User: The target is the mitochondrial import inner membrane translocase subunit Tim9, from leotiomyceta.

Target: MDGLTAAEQRELASRMERKQLKEFMTMYSKLVQRCFDNCVNDFTTKSLISREEGCIMRCVDKYMKASSRLNERFQEQNAAMMQGGQLPGR

Starting minibinder: MNFEKILEKILEELLEIIENSDGDNEELMEELKEAIEKLVEKEIEESDDDDVSDIKFAKKFLEKMLKFL

Predicted structure:
Amino acid sequence: MDGLTAAEQRELASRMERKQLKEFMTMYSKLVQRCFDNCVNDFTTKSLISREEGCIMRCVDKYMKASSRLNERFQEQNAAMMQGGQLPGR
Amino acid sequence: MNFEKILEKILEELLEIIENSDGDNEELMEELKEAIEKLVEKEIEESDDDDVSDIKFAKKFLEKMLKFL
């Protein structure tokens, strides 16, 4: 009737999940690169110094914390379509 | 400075693992975890002592990323 067997539906869901995972990792890579660019202005040193490391870590943590709060709201709305998962949802 | 290059290189390899993996998410997460350990060790062995701190710092971000998954 709809043309999709249960096995085909599972395969489609699996491919969507893999796509979302890849999109997340790509976003994460870009975030870290932006934080690096913002925190490191002197490229004459061979490696990051502690101040730069702290700056990058705080930058990524700040963005992920902000993104997580927005994402939790969207996940609450979209989770009605999927399993809500293990998160408290608060 | 090699931190961003190392991180990007490892992330590309992780993306390839995701593309090719047949396992469920739990198996995939273990696969990614093991890959991070091996790729970080490989980078440390192939790099100068000066780069080791950057590689270890990159590992922290890879592990943090996995916690969000």
């Amino acid at each position: 009737m709809d043309g999709l067997t249960a096995a085909e539906q599972r395969e489609l869901a699996s491919r969507m999940e893999r796509k979302q995972l890849k999109e997340f990792m790509t976003m994460y890579s870009k975030l870290v690169q932006r934080c690096f660019d913002n925190c490191v202005n002197d490229f004459t040193t061979k490696s990051l110094i502690s101040r730069e490391e702290g700056c990058i870590m705080r930058c990524v943590d700040k963005y992920m914390k902000a993104s997580s709060r927005l994402n939790e709201r969207f996940q609450e709305q979209n989770a009605a379509m999927m399993q809500g998962g293990q998160l408290p949802g608060r | 400075m090699n931190f961003e290059k190392i991180l990007e290189k490892i992330l590309e390899e992780l993306l390839e693992i995701i593309e090719n993996s047949d396992g469920d998410n739990e198996e995939l997460m273990e696969e990614l975890k093991e890959a991070i350990e091996k790729l970080v060790e490989k980078e440390i062995e192939e790099s100068d002592d000066d780069d080791v701190s950057d590689i270890k710092f990159a590992k922290k971000f890879l592990e943090k990323m996995l916690k969000f998954l």

Structures and outcomes alike are computer predictions, with no lab measurement behind them.

In binder helix 3, Phe57 touches the target's Leu48, Glu53, Ile56 and Met57, Phe61 touches its Tyr28, Ile56, Met57 and Val60, and Lys64 pairs with its Asp61. What follows from leucine in place of Phe57, tyrosine in place of Phe61 and arginine in place of Lys64?

Reply: Predicted binding becomes much weaker, so the start remains the incumbent. No reliable complex emerges to show which mutation matters.

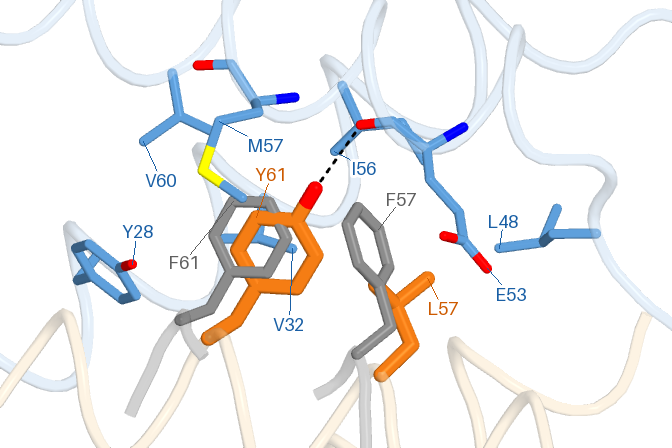
Leucine in place of Phe57 and tyrosine in place of Phe61 near target Tyr28, Leu48 and Ile56, with old side chains gray, new ones orange and target residues blue. Each close-up shows one of several predicted models, with close polar atoms joined by dashes; the description keeps to bonds found in a majority of the models.

User: Tell me whether tyrosine in place of Glu4, against target Phe36 in binder helix 1, and glutamate in place of Phe57 affect binding.

Reply: They seem to: predicted binding weakens. Tyr4 hydrogen-bonds to target Gln33, but Glu57 abandons the hydrophobic contacts and faces target Glu53, probably repelling it.

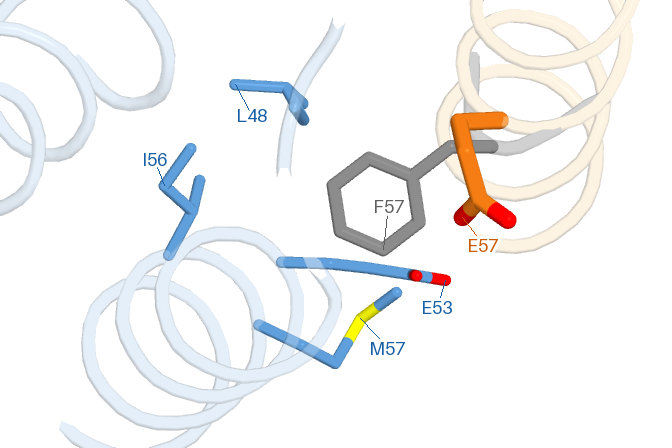
Glutamate in place of Phe57, with target Leu48, Glu53 and Ile56.

User: Binder Leu7 touches target Val32, Leu28 in helix 2 grazes Leu21, and Asp50 in helix 3 pairs with Lys46. Would lysine in place of Leu7, glutamate in place of Leu28 and glutamine in place of Asp50 strengthen the grip?

Reply: No, the predicted grip weakens sharply, with no dependable pose. Charging hydrophobic positions and removing a salt bridge could both contribute.

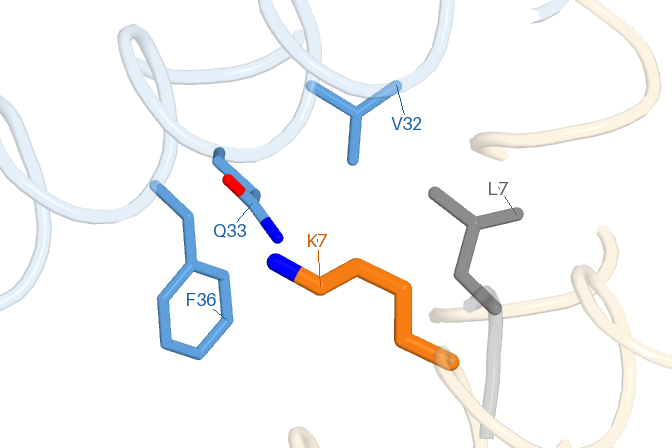
Lysine in place of Leu7, with target Val32 and Phe36.

User: The binder's terminal Met1 touches target Phe36, Val40, Ser47 and Leu48, and Glu4 lies near target Asp37. Do serine in place of Met1 and leucine in place of Glu4 make it stickier?

Reply: Yes, it is predicted to be stickier and becomes the incumbent. Ser1 keeps only Leu48, while Leu4 rests against target Gln33 and Phe36. Replacing a repelled charge with a hydrophobic group may help, though neither mutation is isolated.

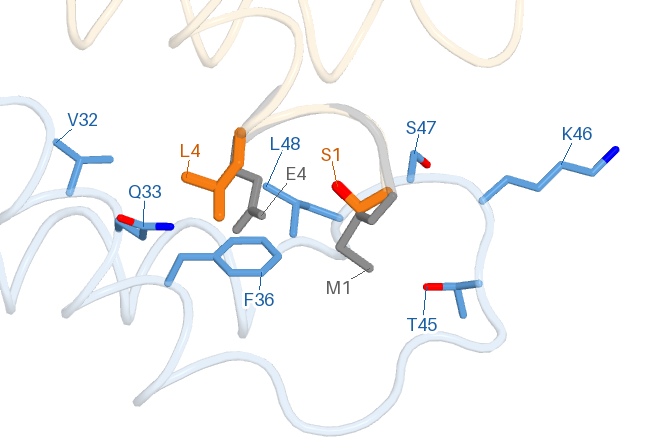
Serine in place of Met1 and leucine in place of Glu4, with target Gln33, Phe36 and Leu48.

User: At the binder's far end, Phe68 touches target Phe24, Tyr28 and Met64, and Leu69 touches Leu21 and Phe24. What consequence do tyrosine in place of Phe68 and glutamate in place of Leu69 have?

Reply: Essentially none is predicted, so the incumbent stays. Both keep their contacts, and Tyr68 hydrogen-bonds to target Asp61. This end seems to tolerate polar groups.

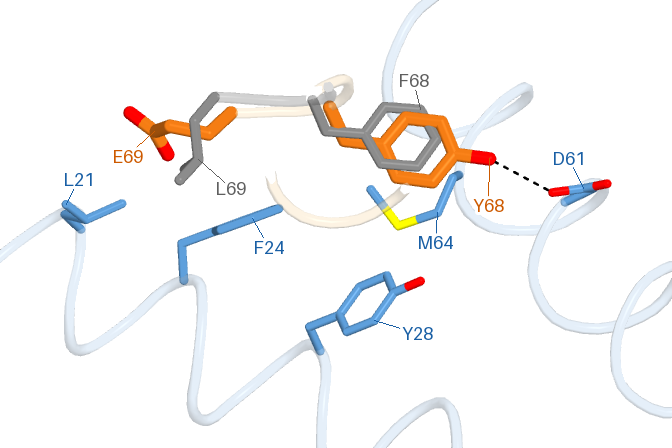
Tyrosine in place of Phe68 and glutamate in place of Leu69, with target Leu21, Phe24 and Asp61.

User: Ile18, in binder helix 1, touches target Arg18, Leu21, Lys22 and Met25. Tell me whether valine in place of Ile18 and histidine in place of Lys64, the partner of target Asp61, affect binding.

Reply: Predicted binding improves, and both are carried forward. Val18 keeps all but Arg18. His64 trades the salt bridge for hydrogen bonds to target Tyr28 and Asp61 and lies against Met64. Its polar ring plausibly suits this mixed surface, though valine may contribute.

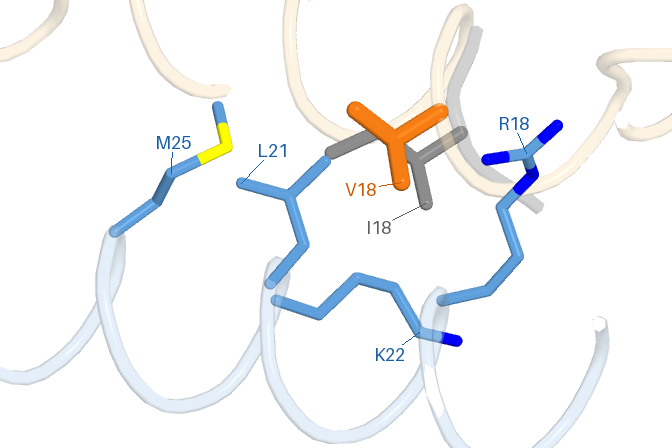
Valine in place of Ile18, with target Leu21, Lys22 and Met25.

User: Binder Phe3 in helix 1 touches target Val32, Phe36 and Leu48, and Asp54 in helix 3 hydrogen-bonds to Leu48's backbone. Would leucine in place of Phe3, lysine in place of Leu7 and arginine in place of Asp54 tighten the grip?

Reply: No, the modelled grip is far weaker. Lys7 keeps target Val32 and bonds to Ser29, but Leu3 and Arg54 only brush the target. Losing the ring and the backbone bond probably hurts.

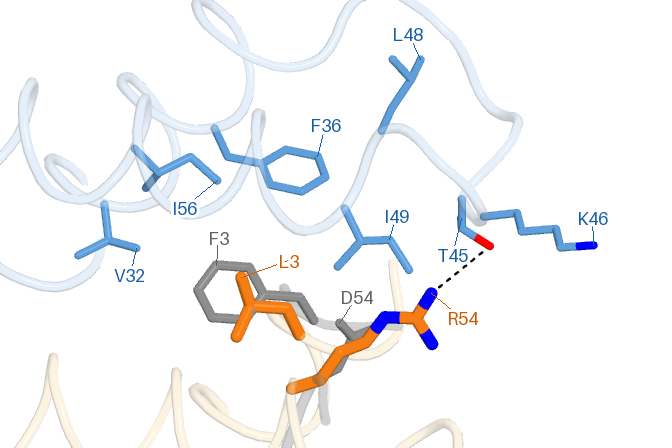
Leucine in place of Phe3 and arginine in place of Asp54, with target Phe36, Thr45 and Leu48.

User: Glu19, in binder helix 1, pairs with target Lys22, and Leu28 touches Leu21. Do arginine in place of Glu19 and glutamine in place of Leu28 add stickiness?

Reply: No, the candidate is predicted to be about equally sticky and is dropped. Both contacts disappear, suggesting neither is essential.

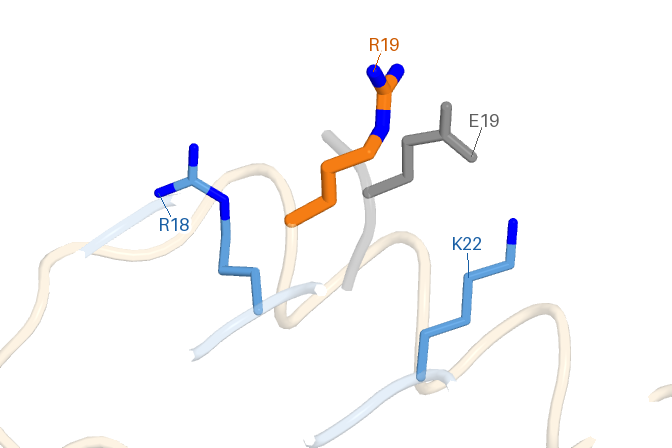
Arginine in place of Glu19, with target Arg18 and Lys22.

User: Asn25, in binder helix 2, hydrogen-bonds to target Glu17 and Arg18. What comes of serine in place of Asn25, with glutamine in place of Phe3 and valine in place of Phe61 at the hydrophobic contacts?

Reply: Predicted binding becomes much weaker. Ser25 keeps Glu17, Gln3 keeps only target Phe36, and Val61 loses target Ile56, Met57 and Val60. Both hydrophobic sites are probably underfilled.

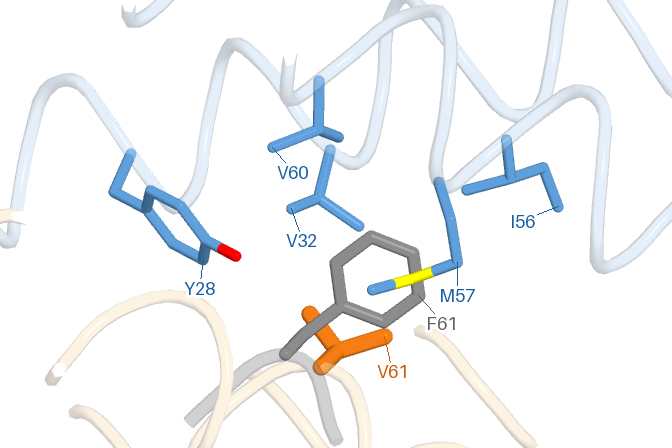
Valine in place of Phe61, with target Tyr28, Ile56 and Val60.

User: Binder Leu4 touches target Val32, Gln33 and Phe36, and the loop residue Gly23 bonds through its backbone to Arg18. Tell me whether tyrosine in place of Leu4, lysine in place of Gly23 and tyrosine in place of Phe61 matter.

Reply: Together they seem to: predicted binding falls steeply. Lys23 keeps its bond, but Tyr4 retains only Gln33. Tyr61 bonds to the target's backbone at Tyr28 and Val32 while losing Ile56 and Met57, so its hydroxyl may misposition the ring.

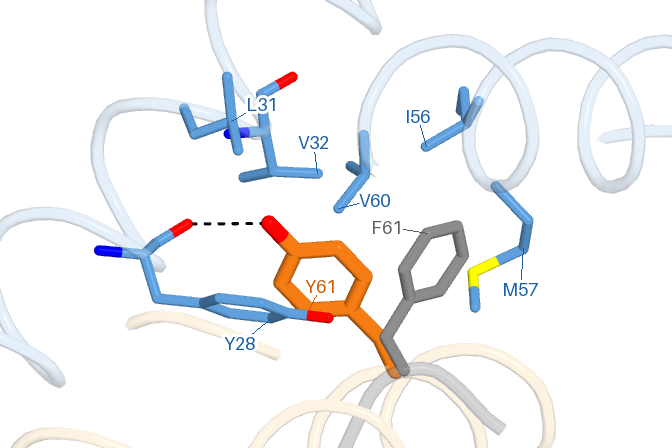
Tyrosine in place of Phe61, with target Tyr28, Val32 and Val60.

User: Leu11, in binder helix 1, touches target Met25 and Ser29, while Lys42 in helix 2 has no lasting contact. Would phenylalanine in place of Leu11 and glutamate in place of Lys42 strengthen the grip?

Reply: No, predicted binding stays roughly level, and the incumbent stands. Phe11 also reaches target Thr26, to no evident gain, and Glu42 stays clear.

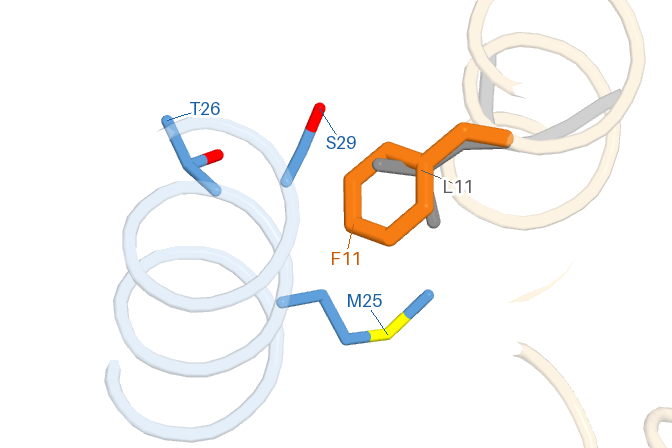
Phenylalanine in place of Leu11, with target Met25, Thr26 and Ser29.

User: Leu14, in binder helix 1, skims target Met25. Do aspartate in place of Leu14 and serine in place of Glu19, the partner of target Lys22, make it stickier?

Reply: No, it is predicted to be far less sticky, with no trustworthy pose. Losing that salt bridge was tolerated earlier, so Asp14 is the likelier cause, perhaps by destabilizing the binder's helix.

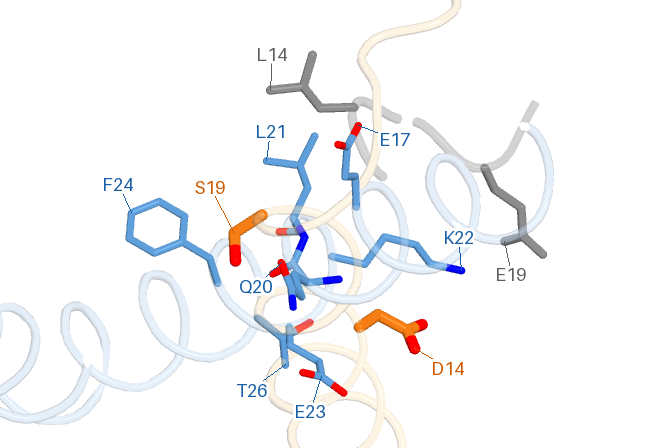
Aspartate in place of Leu14 and serine in place of Glu19, overlaid on the incumbent's pose near target Leu21 and Lys22.

User: The binder's loop residue Ser21 grazes target Arg18, and Asp54 holds Ser47 and Leu48. What results from lysine in place of Ser21, threonine in place of Asp54 and tyrosine in place of Phe61?

Reply: Predicted binding becomes far weaker. Lys21 makes a backbone bond to Arg18, but Thr54 loses the bond to Leu48, and Tyr61 again leaves target Ile56 and Met57. Tyrosine here keeps accompanying large losses, though never alone.

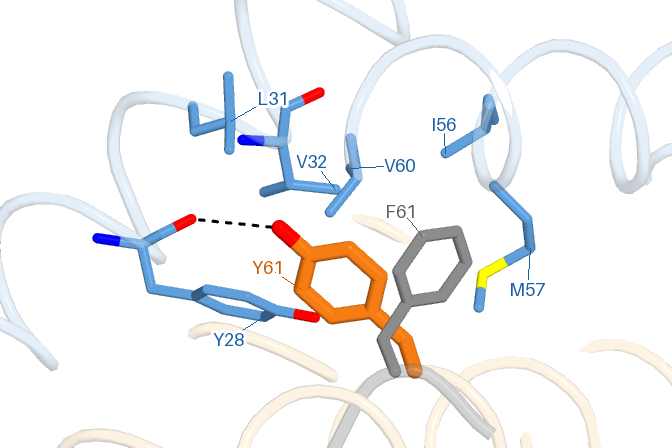
Tyrosine in place of Phe61, with target Tyr28, Ile56 and Met57.

User: Leu15 in binder helix 1 touches target Lys22 and Met25, and Met65 in helix 3 touches Phe24, Met25 and Tyr28. Tell me whether arginine in place of Leu15 and asparagine in place of Met65 change binding.

Reply: They appear to: predicted binding weakens greatly. Arg15 keeps only Met25, and Asn65 only Tyr28, now with a hydrogen bond. That probably cannot repay the lost hydrophobic cover.

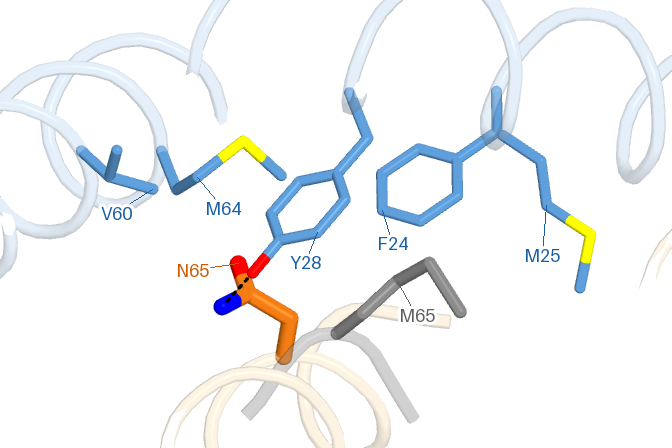
Asparagine in place of Met65, with target Phe24, Met25 and Tyr28.

User: Would phenylalanine in place of Leu11, methionine in place of Phe61 and alanine in place of Leu69 strengthen the grip? The old residues touch target Met25, the Ile56 patch and Phe24, respectively.

Reply: Yes, predicted binding strengthens, giving a new incumbent. Phe11 adds target Thr26, and Ala69 keeps Phe24. Met61 retains target Ile56, Met57 and Val60, which valine and tyrosine did not. Its flexible chain may fit better, but the credit cannot be separated.

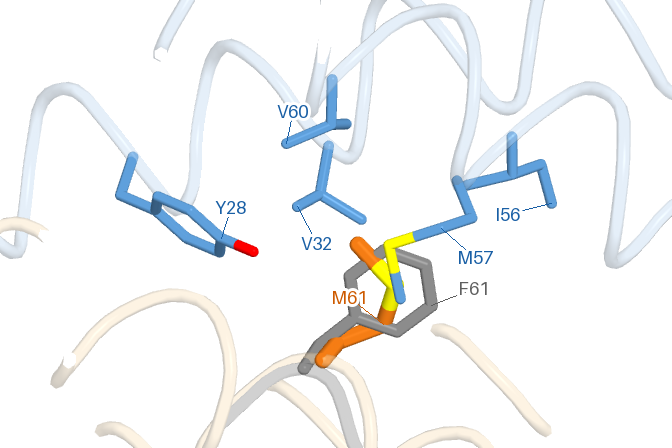
Methionine in place of Phe61, with target Ile56, Met57 and Val60.

User: The binder's loop residue Asp22 brushes target Arg18, and Phe57 still covers Leu48, Glu53, Ile56 and Met57. Do glutamate in place of Asp22 and arginine in place of Phe57 make it stickier?

Reply: No, less sticky by prediction. Glu22 changes little. Arg57 forms a salt bridge with Glu53 but loses Ile56 and Met57. With either charge faring worse, hydrophobic cover seems to matter more here.

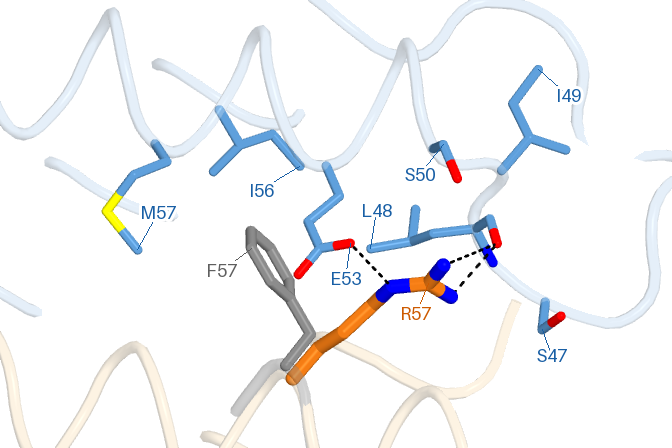
Arginine in place of Phe57, with target Leu48, Glu53 and Ile56.

User: Binder Leu7 touches target Val32, and Phe68 touches Phe24, Met64 and Lys65. What consequence do phenylalanine in place of Leu7 and asparagine in place of Phe68 have?

Reply: Predicted binding is about unchanged, so neither is kept. Phe7 adds target Tyr28 and Ser29, while Asn68 keeps only Met64. Gain and loss may cancel.

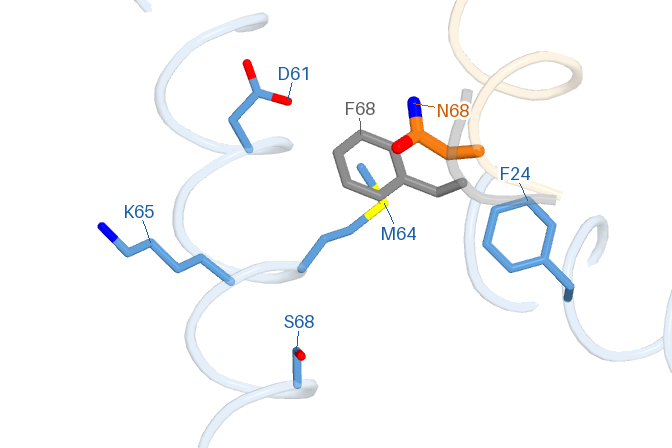
Asparagine in place of Phe68, with target Phe24, Met64 and Lys65.

User: Which design is best overall, and what does this target want?

Reply: The incumbent, carrying Ser1, Leu4, Phe11, Val18, Met61, His64 and Ala69, is predicted to bind far better than the start: SNFLKILEKIFEELLEIVENSDGDNEELMEELKEAIEKLVEKEIEESDDDDVSDIKFAKKMLEHMLKFA

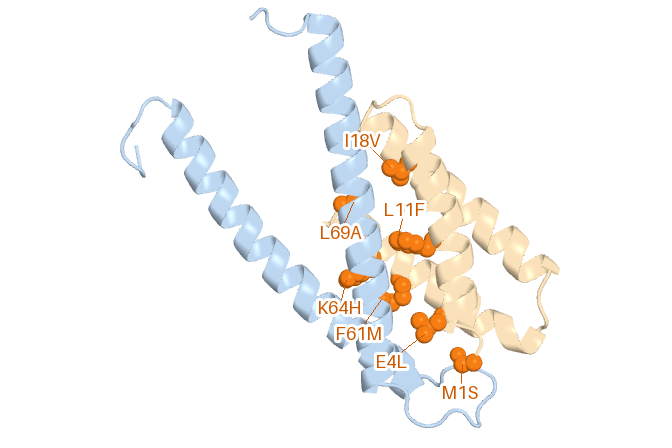
The final complex, target pale blue and binder pale orange, with side chains that differ from the start as orange spheres.

The predictions favor hydrophobic faces on binder helices 1 and 3. Phe3 and Leu4 cover target Phe36, Leu15 and Val18 cover Met25, Phe57 and Met61 cover Ile56 and Met57, and Met65 covers Phe24 and Tyr28. The favored polar contacts are Asp54 to the target's Leu48 backbone and His64 to its Tyr28 and Asp61. Binder positions 19 and 69 appear forgiving.

Though the evidence comes from combined mutations, the predictions argue against shrinking Phe3, replacing Asp54, charges at binder positions 14, 15 or 57, tyrosine or valine at 61, and a short polar residue at 65.